A proline in a surface loop, flanked by a leucine and a glutamate, marks this site on a discoidin domain-containing protein from an unclassified Streptomyces. The target shown here may be just one domain of that protein.

Target sequence: MAREQIKTVTASSNAAGFEPAKAFDEDITFGTGWSASSPAVPQTLTAELTAAHNLNGVRIHWGKDSSWYTFDLQTSTDGATWNTVFSGLTRAGQYTLPEVCTAKDVRQIRVVVTQVSGGGAQTIAGIAEVILYGTPA

The starting design was a 74-residue minibinder: QLPRAIVTDDGKIITIDGIKYFVDPDAIPIPFDGDITLYLARDKDGKAYNIAVRKTDKPNVFDALDVKEVKLAN

All structures and binding effects described here came from computation rather than measurement.

At the start, the binder's I30, F32 and L38 gathered around that proline, the target's P98, with L40 and N50 near the target's V100. Binder residues D66 and K68 met the target's Y95 and R91, and the binder's tail, from V70 to A73, ran along the target strand spanning T84 to L89. Each variant was built on the best design so far, and every mutation was in the binder.

Carrying E69F, the binder was predicted to bind much like the starting design. The glutamate only grazed the target's L89, and the phenylalanine did no more, although the binder's K68 gained contact with the target's Y95. This strand position seemed too peripheral for its chemistry to matter, and E69 stayed.

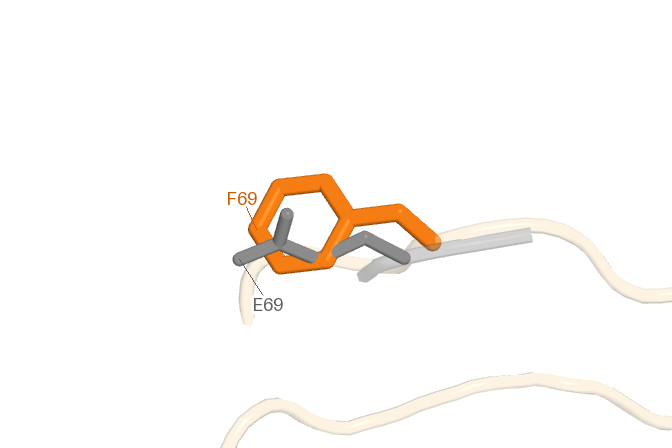
E69F, with no target residue close enough to draw; close-ups show the old side chain in gray, the new one in orange and target residues in blue. Dashes in these pictures mark polar contacts in a single prediction; the discussion ignores those that don't recur across predictions.

There was reason to expect that I28H made binding neither stronger nor weaker. This loop residue hydrogen-bonded to the target's N56 through its backbone, which histidine could do as well as isoleucine. The mutation was not kept.

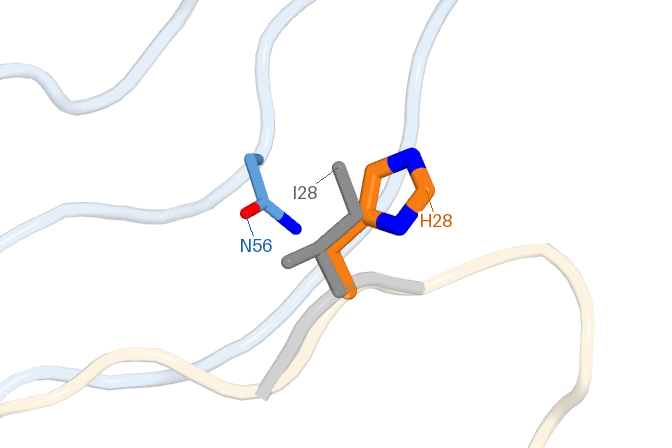
I28H beside the target's N56.

In a phrase, the prediction for L38A with N50G was much worse. L38 had rested against the target's P98, while N50, on the next strand, touched E99 and hydrogen-bonded to the backbone of V100. With both shortened, no reliable bound arrangement emerged. Losing nonpolar surface, losing the hydrogen bond or loosening a strand with glycine could each have contributed. Both mutations were dropped.

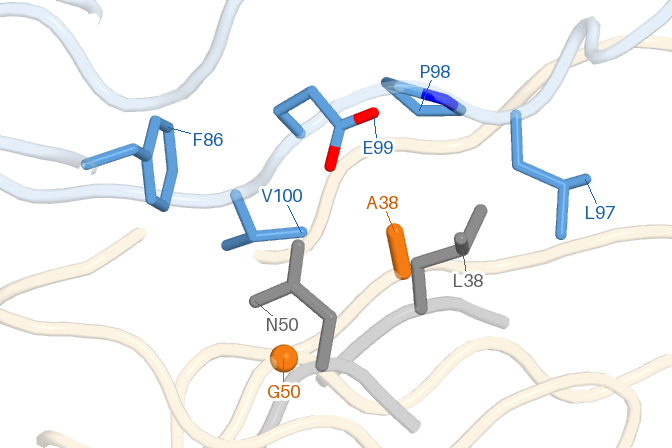
L38A and N50G with the target's F86, L97, P98, E99 and V100.

For I30H, predicted affinity showed a steep decline from the best design so far. From its strand, the isoleucine had nestled against the target's P98, V100 and Y133, whereas the histidine variant could not be placed with confidence. A polar ring was probably a poor match for this largely nonpolar patch, and I30 stayed.

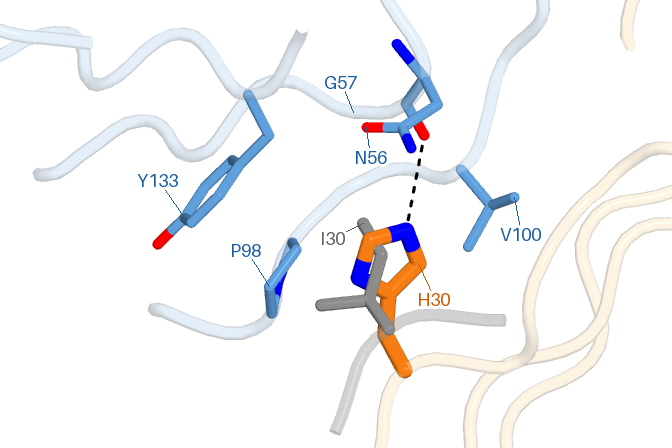
I30H with the target's N56, G57, P98, V100 and Y133.

With F32Y, the binder was modelled as binding about as well as before. Both rings lay against the target's R59, L97 and P98, so this strand position apparently had room for a hydroxyl but little use for one. Phenylalanine was retained.

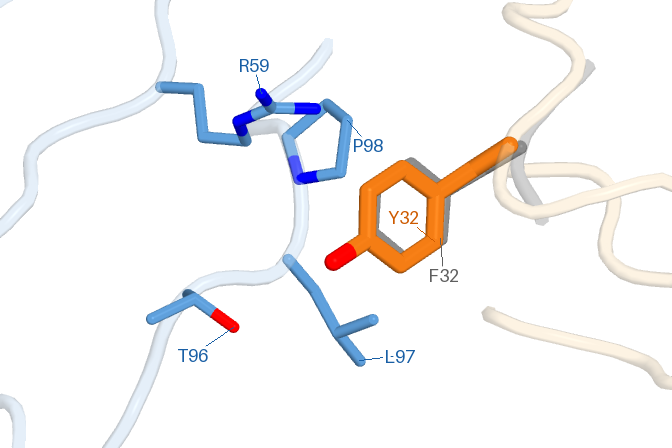
F32Y with the target's R59, T96, L97 and P98.

A73G was expected to make binding stronger. In the binder's tail, alanine had touched the target's T84 and formed a backbone-to-backbone hydrogen bond with it. Glycine bonded to the backbone of V85 instead, and far away the binder's I28 settled against the target's N56. Glycine's wider range of backbone angles may have let the tail fit the target strand more comfortably. This variant became the best design so far.

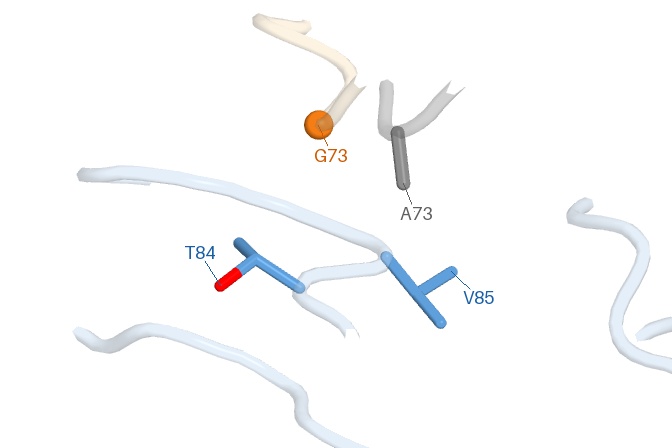
A73G beside the target's T84 and V85.

The computed verdict on A52L was far worse. The alanine, on the same strand as N50, had barely reached the target's L97, and the leucine variant yielded no dependable complex. What looked like a gap to fill may have been too tight for leucine, though the contacts did not establish this. A52 stayed.

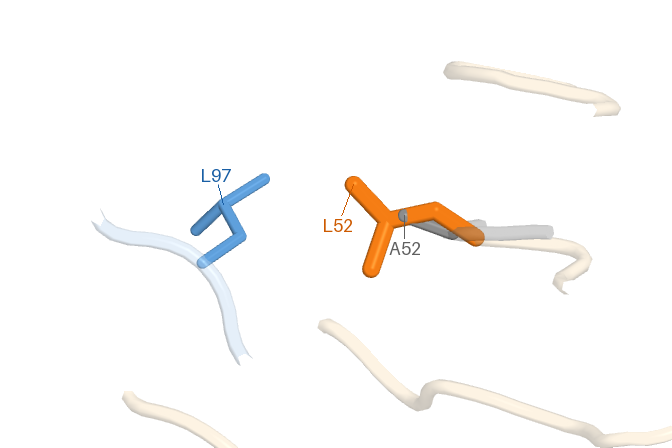
A52L beside the target's L97.

The pair F32T and L72E brought a large fall in predicted affinity, and the bound position became uncertain. Threonine removed the ring that had covered the target's R59, L97 and P98. Glutamate put a charge where the tail's leucine had leaned on the target's F86. Either could have been damaging, and neither was kept.

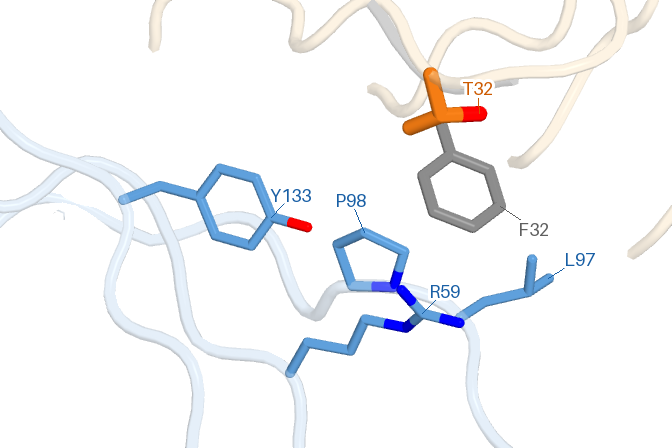
F32T, overlaid on the earlier design's pose, with the target's R59, L97, P98 and Y133.

Carrying Y49F, the binder was predicted to match the best design so far. Neither ring made lasting contact with the target from this strand position, which probably explained why the hydroxyl made no difference. Y49 remained.

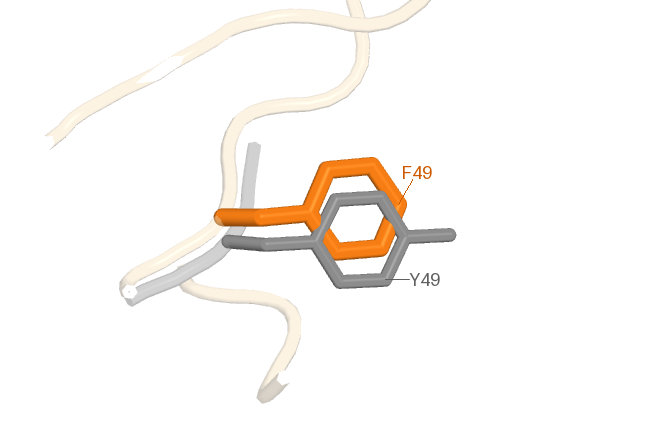
Y49F, with no target residue close enough to draw.

There was reason to expect much weaker binding from I30Y. The isoleucine's fit against the target's P98, V100 and Y133 gave way to an unreliable model of the complex. Like histidine, tyrosine offered a flat ring with a polar group where a compact hydrocarbon seemed to suit. It was discarded.

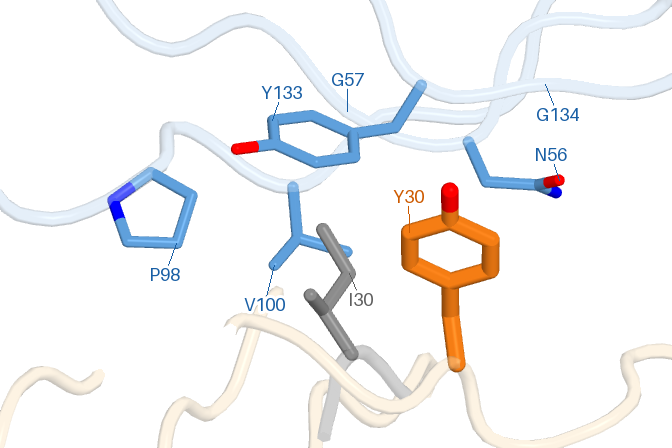
I30Y with the target's N56, G57, P98, V100, Y133 and G134.

Summed up briefly, N50Y was far worse in the prediction. Asparagine had touched the target's E99 and hydrogen-bonded to the backbone of V100, but with tyrosine no convincing complex formed. Together with the earlier glycine variant, this suggested a need for a small side chain able to make that bond. N50 stayed.

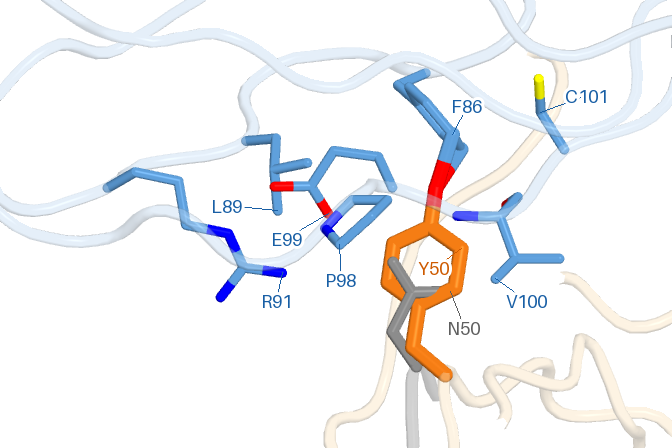
N50Y with the target's F86, L89, R91, P98, E99, V100 and C101.

For N74H, computed affinity showed no real departure from the best design so far. At the tip of the tail, asparagine skimmed the target's N83 and T84, and histidine skimmed only T84. Little seemed to depend on either, and the mutation was left behind.

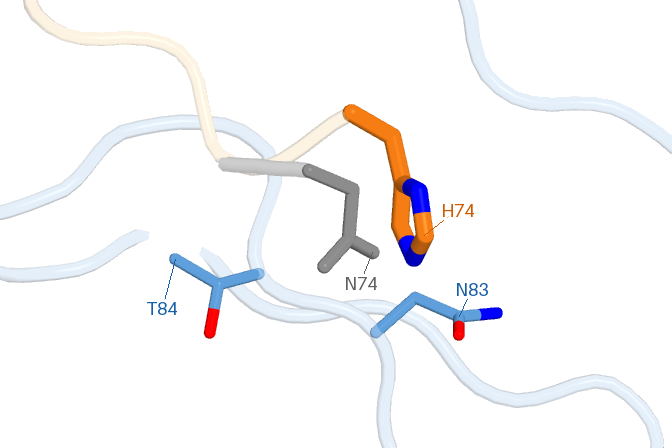
N74H near the target's N83 and T84.

Bearing I30S, the binder was predicted to bind far worse, with no trustworthy placement on the target. Serine was small, so excess bulk could not explain every loss at this position. The likelier common thread was that the target's P98, V100 and Y133 favored isoleucine's shape and wholly nonpolar surface. I30 was again retained.

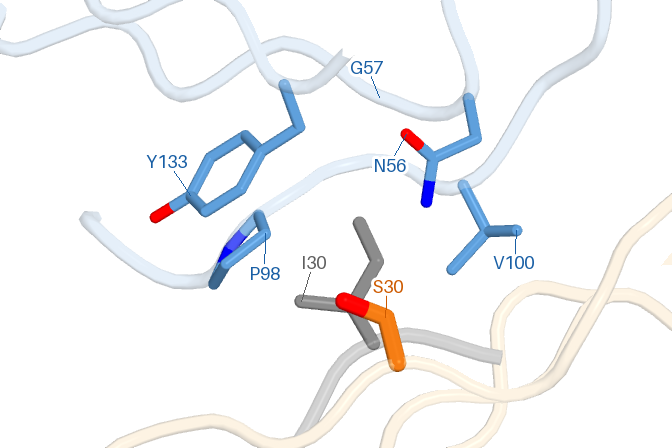
I30S, overlaid on the earlier design's pose, with the target's N56, G57, P98, V100 and Y133.

K68L was expected to strengthen binding. From the strand just before the tail, leucine lay against the target's R91 and Y95, as lysine had by then, while the binder's D66 lost its hydrogen bond to Y95. Removing a positive charge beside an arginine may have helped, but the contacts alone did not explain the gain. This became the best design so far.

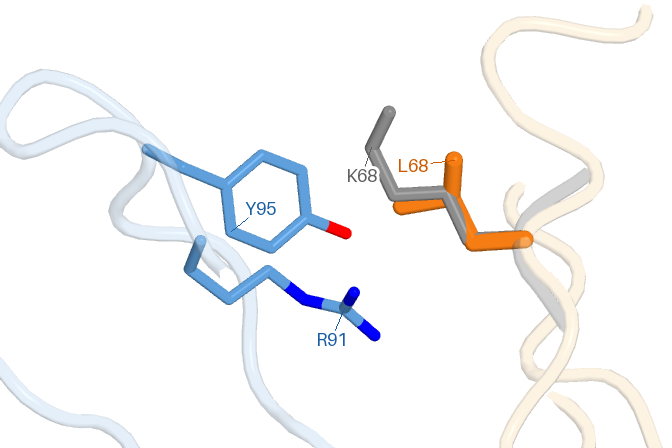
K68L with the target's R91 and Y95.

The modelled outcome of F32L with V70W was much worse. At position 32, leucine kept the target's P98 but lost R59 and L97. In the tail, tryptophan kept the target's F86 but traded L89 for C101. The binder's N50 gained contact with E99 and V100, yet its I30, K71 and L72 lost their packing against P98, S87 and F86, respectively. The interface seemed to have shifted, with no way to tell which mutation was responsible. Both were dropped.

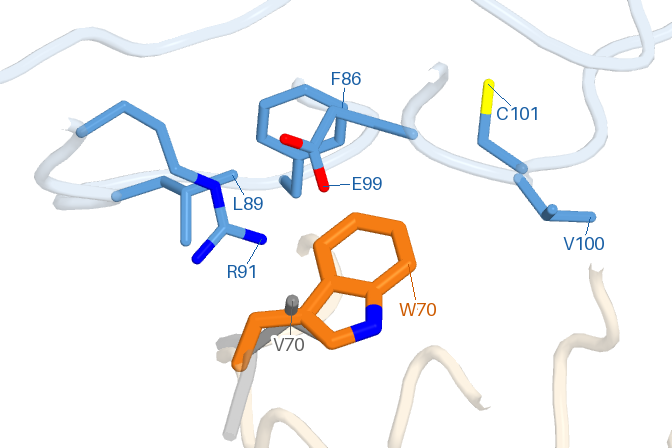
V70W with the target's F86, L89, R91, E99, V100 and C101.

F32Y, now tried alongside G73 and L68, left predicted affinity about level. The ring again covered the target's R59, L97 and P98, although the binder's L38 lost a contact it had picked up with L97. The hydroxyl still offered no clear benefit, so F32 stayed.

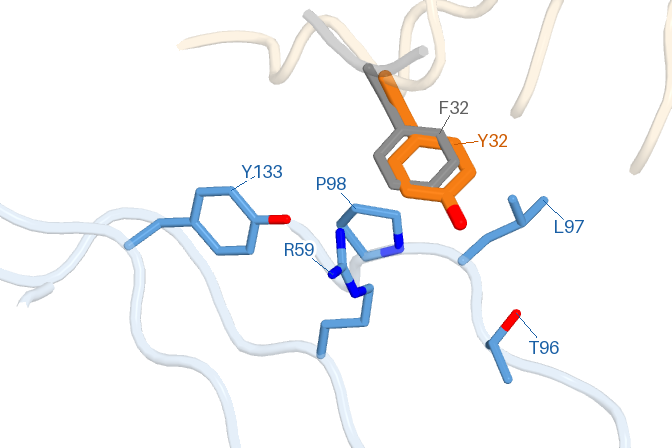
F32Y with the target's R59, T96, L97, P98 and Y133.

Carrying D66A and L68K, the binder was predicted to bind better than the best design so far. The aspartate had been only brushing the target's Y95 and L97, whereas alanine sat against Y95. The restored lysine, on the same strand, still met R91 and Y95. Elsewhere, the binder's N50 gained contact with E99, and its L38 lost L97. Both mutations were kept.

Because this variant differed from the earlier A73G design only by D66A, the combined gain over that design pointed to alanine. A small nonpolar group plausibly suited the Y95 ring better than a carboxylate. Leucine at 68 was never tested alongside it.

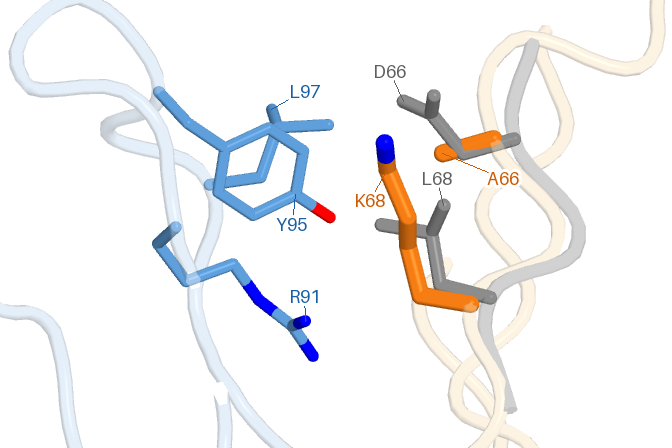
D66A and L68K with the target's R91, Y95 and L97.

That variant was the best overall. It differed from the start by D66A and A73G, had a confidently modelled interface and was predicted to bind far better.

Final sequence: QLPRAIVTDDGKIITIDGIKYFVDPDAIPIPFDGDITLYLARDKDGKAYNIAVRKTDKPNVFDALAVKEVKLGN

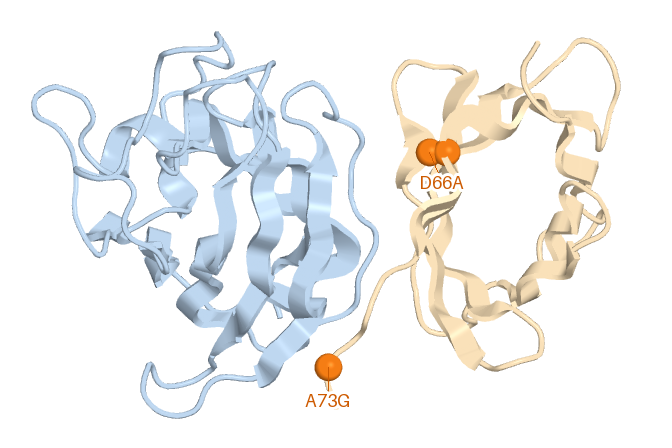
The whole final complex, with the target in pale blue, the binder in pale orange and side chains that differ from the start as orange spheres.

For this target, the predictions favored nonpolar cover around its P98 and V100: isoleucine at binder position 30, phenylalanine or tyrosine at 32, and the original leucines at 38 and 40, though L40 was never varied. They favored asparagine at 50, bonded to the target's backbone, and alanine at both 52 and 66. Position 68 accepted lysine or leucine against the target's R91 and Y95. In the tail, the favored design kept V70 and L72 against the target's F86, while K71 and a glycine at 73 paired with the target strand through their backbones.

The predictions argued against polar or aromatic replacements at 30 and added bulk at 50 or 52. Shrinking 32 or 38, enlarging 70 and placing a charge at 72 also looked risky, but these were tested only in pairs. The mutations tried at 28, 49, 69 and 74 made little predicted difference.